A phenylalanine set in a loop between helices marks this site on the DUF4325 domain-containing protein of Clostridium intestinale. Aromatic, aliphatic and polar side chains from the neighbouring helices complete the surface, and an 84-residue minibinder is designed against it.

Target sequence: MKIKIGFENEDGSEEIKVFESLKLKGRALRRYLEVQDVLEDAQRVGTFNTSHFDLMMEFIVECFGNKFTTDELLDGVDIEDIYLHYKTLSKEIQDKTTKKMKNISKN

Starting binder: GEYERMLERVIHQAARFGFPDPEQRGLREAAVRFLRAKVQGDGARAERVFDSVPPEFHDDLLDAEFFVRILIVHSEIQMRKRNQ

Predicted complex (target, then binder):
């Protein structure tokens, strides 16, 4: 997966940099499940706050090998796209898990 | 006040995010009612609205709910920056 992040120059112009995610293996799956459990629980209880938003952004940064910070993500990507990026990573991890489980069950 | 106006703005923004097609106006209006009930803590009203929406759009409603929470947190951060 690739994402684009805008970096603001001193003159107010924007420089776009493109980053590519790591291979999303079992560690990424485990991390995703931990993050998703926390975010879903916060949503159900009504306690979603800044720490949950930061956790979602930390997950994105981790999937990209810490090549940018959560502050750079927050400042350089539109808020709608931050959420869409989280969903795209989540779907890629879920799709790989679903394929693996189907292959196991057929054996 | 300012906070309540922000809540109404982000509720409508999240409803449009979930249902961006101009032909989905009815679904967007239902999403607004659902999100407002959720933000107000009125679980019973939220459930009635949710159940009134066809099941194929339930995932879109849940997406909009996640997004409105993100928008509220982001807006609170921006409001704090403006007061500094």
């Amino acid at each position: 997966m690739k994402i684009k992040i805008g970096f603001e120059n001193e003159d107010g112009s924007e420089e776009i940099k493109v980053f590519e995610s790591l291979k999303l293996k079992g560690r990424a799956l485990r991390r995703y499940l931990e993050v998703q459990d926390v975010l879903e629980d916060a949503q159900r209880v009504g306690t979603f706050n800044t720490s949950h938003f930061d956790l979602m952004m930390e997950f994105i940064v981790e999937c990209f090998g810490n090549k940018f910070t959560t502050d750079e993500l927050l400042d350089g990507v539109d808020i709608e796209d931050i959420y869409l990026h989280y969903k795209t990573l989540s779907k890629e991890i879920q799709d790989k898990t679903t394929k693996k489980m189907k292959n196991i069950s057929k054996n | 006040g300012e906070y309540e106006r922000m809540l109404e703005r982000v509720i409508h923004q999240a409803a449009r995010f979930g249902f961006p097609d101009p032909e989905q106006r009815g679904l967007r209006e239902a999403a607004v009612r659902f999100l407002r009930a959720k933000v107000q803590g009125d679980g019973a009203r939220a459930e009635r609205v949710f159940d009134s929406v066809p099941p194929e759009f339930h995932d879109d409603l849940l997406d909009a709910e996640f997004f409105v929470r993100i928008l509220i947190v982001h807006s609170e951060i921006q409001m704090r920056k403006r007061n500094q």

Structures and outcomes here are computed, not measured, with each change in binding reflecting how a model rates that variant's predicted interface.

The loop residue is the target's Phe48. The binder lays its fourth helix against it and the nearby Phe53, Met56, Ile79 and Tyr83, while binder Phe17 reaches in from the first helix. Each candidate is made from, and compared with, the best design so far, called the reference.

The first candidate carries I70T, which is predicted to be harmful. Binder Ile70 sits in the fourth helix among the target's Phe48, Phe53, Met56, Ile79 and Tyr83, and with threonine there the model cannot place the binder reliably. A hydroxyl group is probably costly in such oily surroundings.

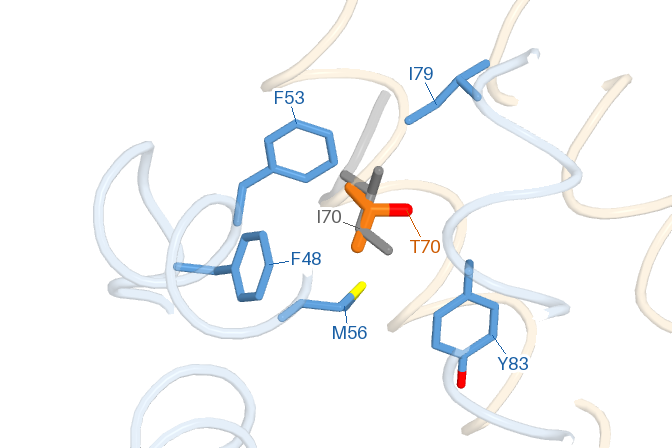
I70T is shown with target Phe48, Phe53, Met56, Ile79 and Tyr83, with the old side chain gray, the new one orange and the target's residues blue. Here and below, any dashes link polar atoms that lie close in one sampled model; the text counts only contacts that most of the models share.

The mutation E65P is also predicted to be harmful. Binder Glu65 lies against target Gln43 and hydrogen-bonds to it, whereas the proline variant has no dependable binding mode. Proline lacks a backbone amide hydrogen, so it may disturb the helix that carries most of the interface.

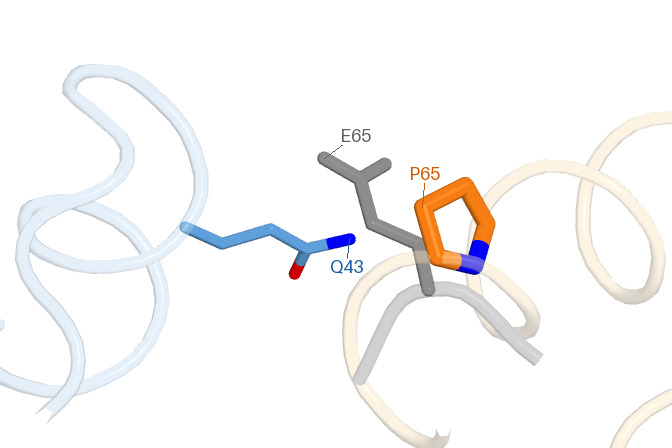
E65P is shown beside target Gln43.

Next comes I70V, predicted to be very helpful. Valine keeps all of isoleucine's target partners, while binder Phe66 gains contact with target Met56 and Tyr86, and binder His74 with target Phe53. Removing one carbon plausibly lets the helix settle closer. Valine is nearly the shape of threonine, which suggests that polarity was the earlier problem. This candidate becomes the reference.

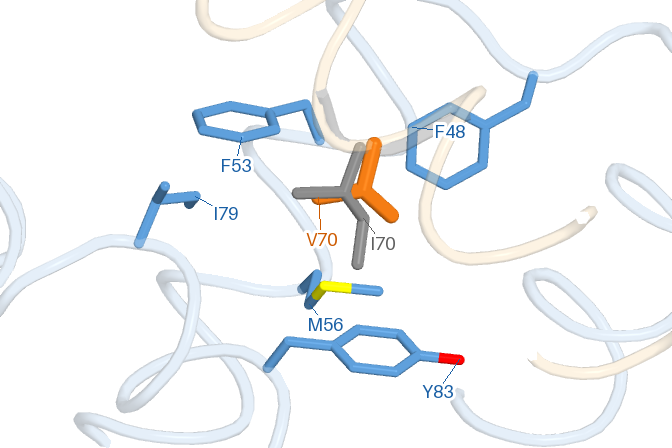
I70V is shown among target Phe48, Phe53, Met56, Ile79 and Tyr83.

For R69W, the prediction is strongly harmful. Tryptophan rests against target Phe48 as the arginine does, but elsewhere binder Asp63 loses a hydrogen bond and close contact with target Tyr83, and binder Phe66 leaves target Met56. The rigid ring seems to shift the helix without earning a new partner.

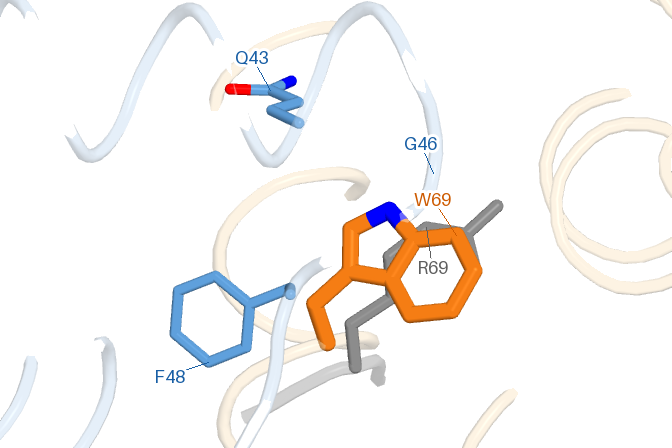
R69W is shown with target Gln43, Gly46 and Phe48.

F66W is likewise predicted to be very harmful. Binder Phe66 nestles among the target's Gln43, Phe48, Met56, Tyr83 and Tyr86. Tryptophan gives up Met56 and Tyr86 for Leu39 and Glu40, while binder Val70 loses target Tyr83 and binder His74 loses target Phe53. The larger ring apparently cannot occupy the same recess and loosens its neighbours.

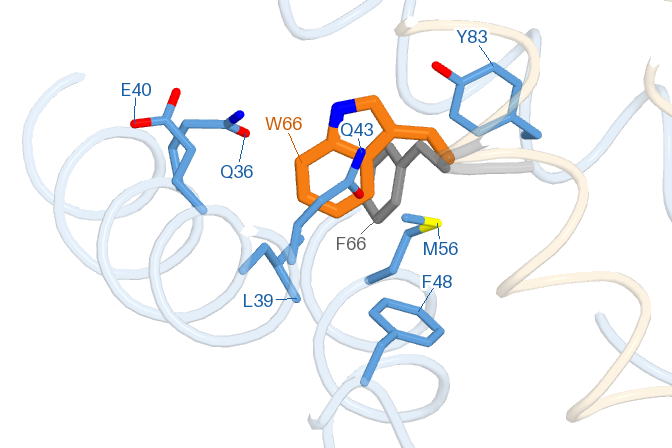
F66W is shown with target Leu39, Glu40, Gln43, Phe48, Met56 and Tyr83.

Together, F66L and I77M are predicted to be harmless, though no improvement. Leucine at binder position 66 retains only target Phe48 and Tyr83, while methionine, farther along the helix, adds target Thr50 to the isoleucine's contact with Phe53. A loss may offset a gain, or both may matter little. The reference is unchanged.

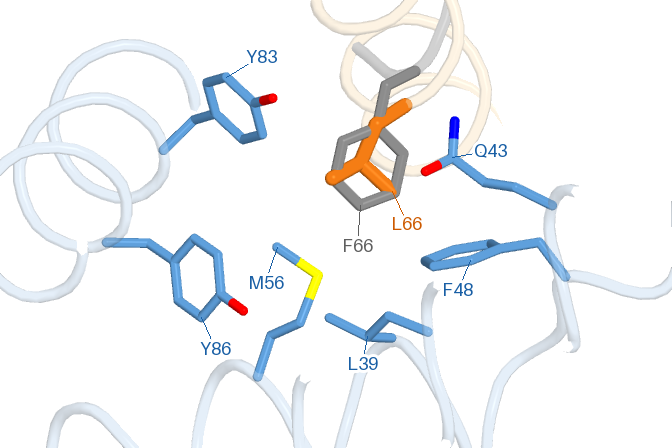
F66L is shown with target Gln43, Phe48, Met56, Tyr83 and Tyr86.

The pair Q13Y and D63F is predicted to do great harm. In the reference, Gln13 of the binder's first helix hydrogen-bonds to target Glu80, and binder Asp63 hydrogen-bonds to target Tyr83 and forms a salt bridge with Lys87. The variant has no trustworthy placement. Phenylalanine cannot replace a carboxylate's polar bonds, but the tyrosine may share the blame.

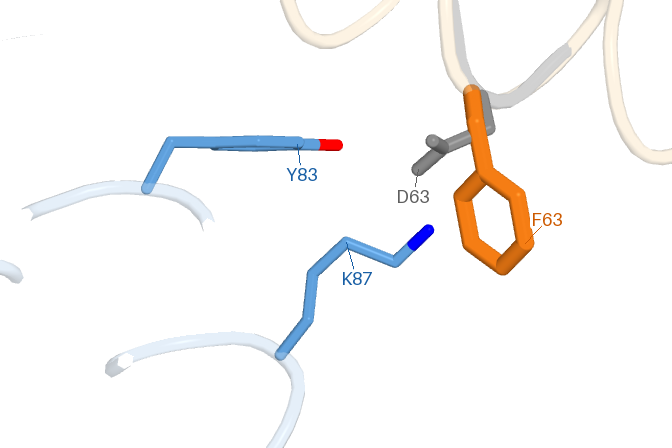
D63F, laid onto the reference's pose, is shown with target Tyr83 and Lys87.

A candidate with E65D and I77V is predicted to be very harmful. In the reference, binder Glu65 only grazes target Gln43 and binder Ile77 leans on target Phe53; after the change, the docking is uncertain. Such modest contacts hardly explain the loss, although both new residues favor a helix less than those they replace.

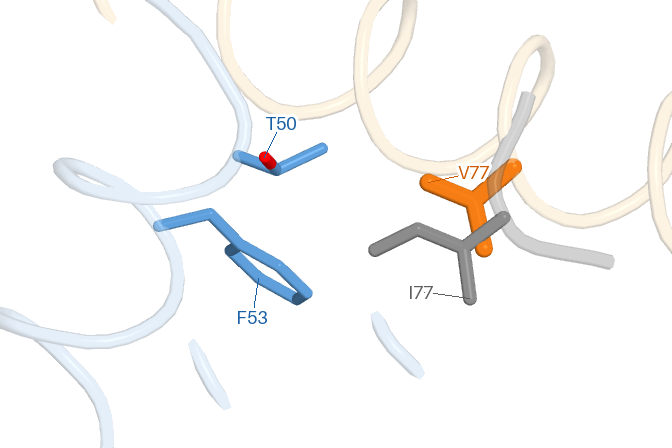
I77V is shown beside target Thr50 and Phe53.

Combining D63E with E65Y is predicted to be strongly harmful as well. No reliable complex emerges. Binder Glu65 has little contact to lose, whereas binder Asp63 engages target Tyr83 and Lys87. Glutamate keeps the charge, but its extra length may misalign those bonds, a possibility this pair cannot isolate.

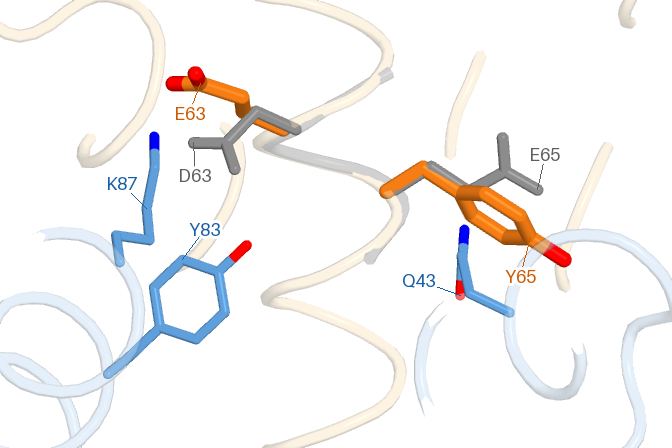
D63E and E65Y, laid onto the reference's pose, are shown with target Gln43, Tyr83 and Lys87.

With F17M and V73T, the predicted effect is again very harmful. Binder Phe17 covers target Glu80, Tyr83 and Leu84, and binder Val73 meets target Phe48, Asn49 and Phe53. The model finds no convincing arrangement for the variant. Losing a flat ring at one site or adding a hydroxyl beside aromatic rings at the other could be responsible.

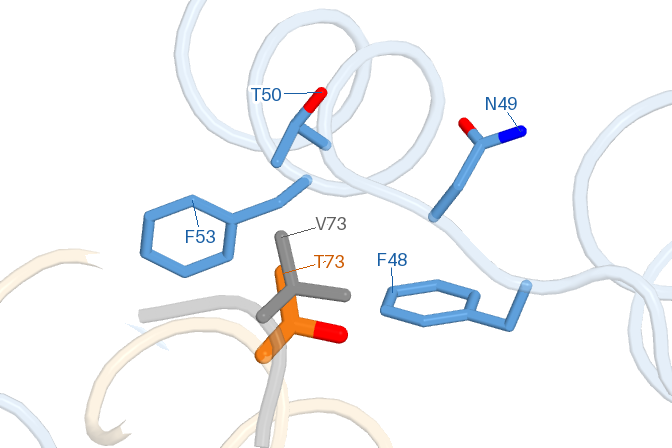
V73T is shown with target Phe48, Asn49, Thr50 and Phe53.

The mutations R69Q and V73A are jointly predicted to be helpful. Glutamine keeps the arginine's contact with target Phe48, and also lies against target Gln43 and hydrogen-bonds to its backbone. Alanine retains target Phe48 and Phe53 while exchanging Asn49 for Thr50. Binder Phe67 now reaches target Ile79, and binder Ile77 reaches target Thr50. The new bond, a closer approach or both may explain the gain, and both mutations enter the reference.

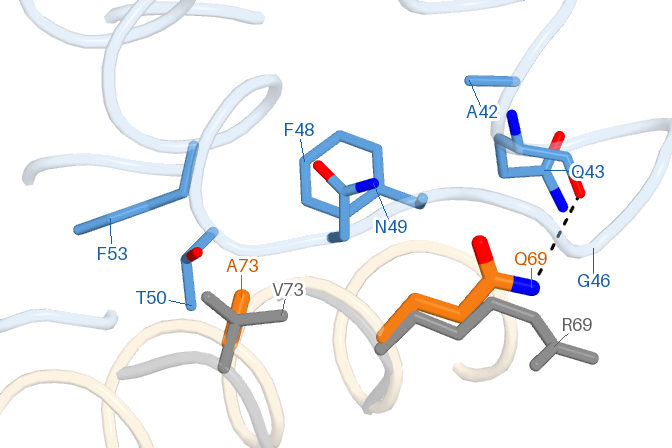
R69Q and V73A are shown with target Gln43, Phe48, Asn49, Thr50 and Phe53.

F66Y with A73H is predicted to be highly harmful. The binder's position becomes uncertain. Tyrosine brings a hydroxyl to the ring that adjoins target Met56 and Tyr86, and histidine needs much more room than alanine against target Phe48, Thr50 and Phe53. Either could spoil the fit.

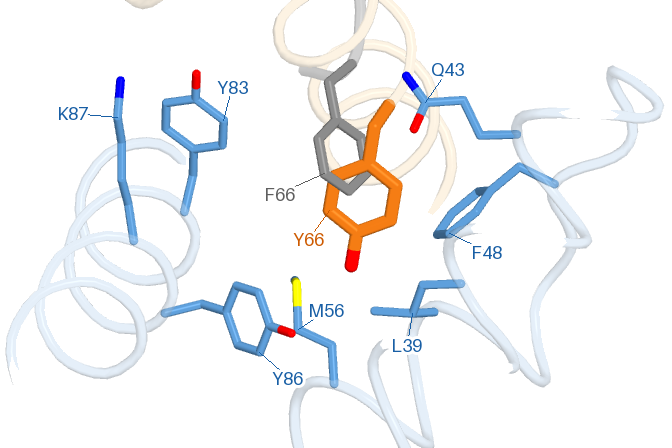
F66Y is shown with target Leu39, Gln43, Phe48, Met56, Tyr83 and Tyr86.

When F66Y is paired with K81M, the prediction is also very harmful. This candidate too lacks a credible binding mode. Binder Lys81 only skims target Leu74 and Asp75 in the reference, so suspicion falls on the tyrosine shared with the previous candidate, although it is never tested alone.

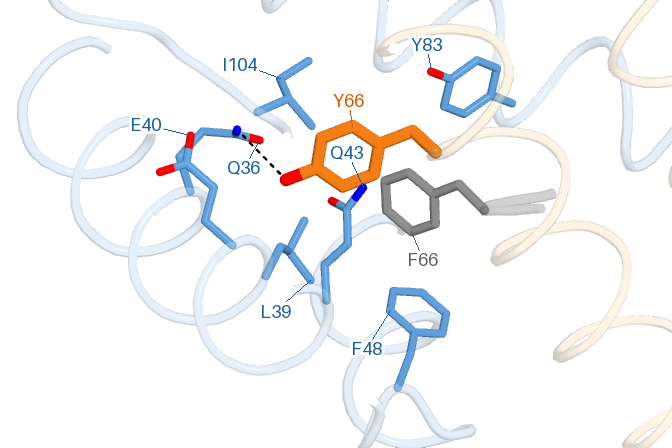
F66Y is shown with target Leu39, Glu40, Gln43, Phe48 and Tyr83.

Q69E and H74K together are predicted to be markedly harmful. Glutamate at binder position 69 keeps target Phe48 but loses Gln43, consistent with a carboxylate being unable to donate a hydrogen bond to a backbone carbonyl. Lysine keeps the histidine's contacts with target Phe53 and Ile79 and adds target Leu74, but places a charge among nonpolar groups. Both changes may contribute.

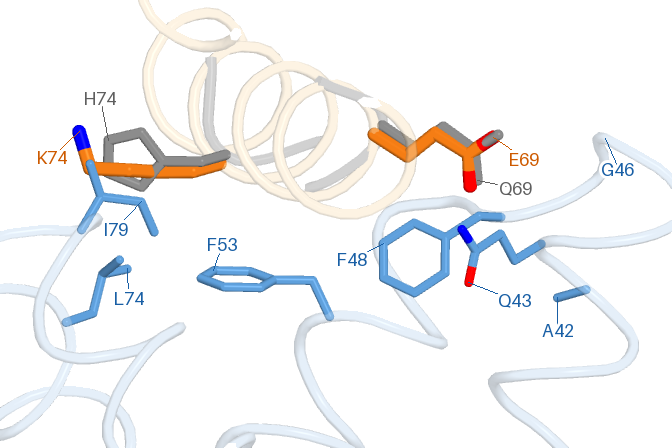
Q69E and H74K are shown with target Gln43, Phe48, Phe53 and Ile79.

The combination of E65Y and R80E is predicted to be helpful. Tyrosine brushes target Gln43, as the glutamate does, and also Gly46. Binder position 80 loses its faint contact with target Thr50, and binder Phe67 loses target Ile79. These contacts do not explain the gain. Both mutations join the reference, and the tolerance of tyrosine here points to D63E as the likelier culprit in the earlier pair.

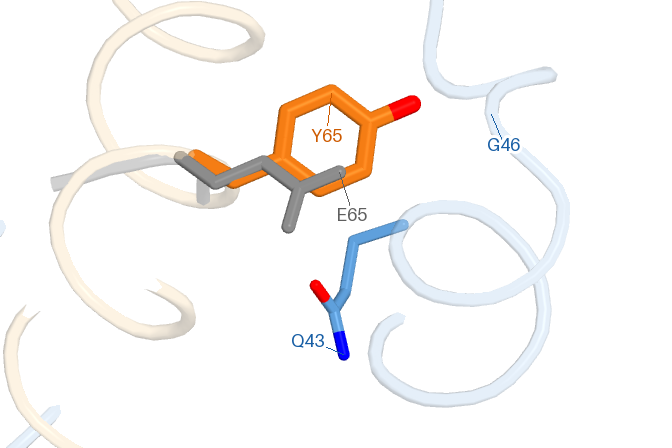
E65Y is shown beside target Gln43 and Gly46.

For V70W with A73T, the predicted outcome is severely harmful. The model no longer docks the binder with any certainty. Binder Val70 and Ala73 both face target Phe48 and Phe53, and enlarging them probably props the helix away, especially with tryptophan where even isoleucine seems too large.

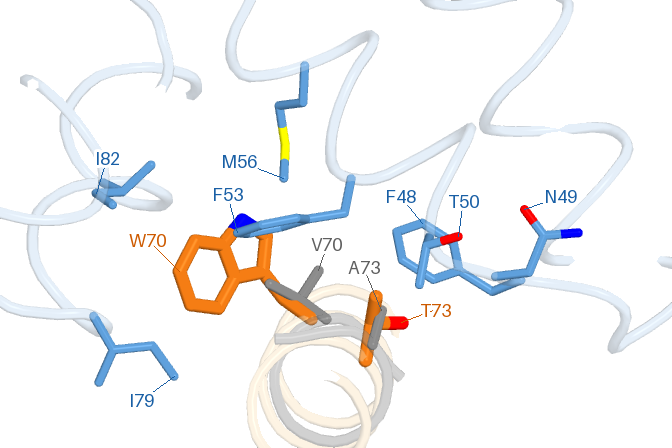
V70W and A73T are shown with target Phe48, Thr50, Phe53, Met56 and Ile79.

The best design overall therefore carries E65Y, R69Q, V70 in place of isoleucine (I70V), V73A and R80E. Its interface is modelled with confidence, and it is predicted to bind far better than the start.

Final binder: GEYERMLERVIHQAARFGFPDPEQRGLREAAVRFLRAKVQGDGARAERVFDSVPPEFHDDLLDAYFFVQVLIAHSEIQMEKRNQ

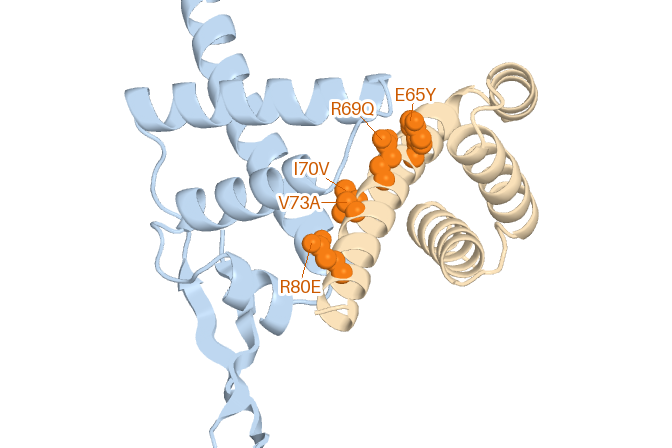
The final complex is shown with the target pale blue, the binder pale orange and the side chains that differ from the start as orange spheres.

The predictions favor a helix that lies close against the target's Phe48, Phe53, Met56, Ile79 and Tyr83. The clearest preference is for a small, nonpolar valine at binder position 70. Position 66 suits phenylalanine, with leucine tolerated in one pairing. Alanine at 73 and glutamine at 69 are favored together, the amide bonding to the backbone of target Gln43. Binder Phe17, Phe67, Leu71, His74 and Ile77 extend the packing, though none is tested alone.

At the edges, the favored design keeps binder Asp63 bonded to target Tyr83 and Lys87, and binder Lys81 forms a salt bridge with target Asp75. Tyrosine at binder position 65 and glutamate at 80 are favored as a pair, despite making little or no contact. The predictions argue against tryptophan at binder positions 66 and 69, threonine at 70 and proline at 65. Less certainly, since the evidence comes from paired mutations, they discourage tyrosine at 66, bulk at 70, polar side chains at 73, new charges at 69 and 74, and any replacement of Asp63.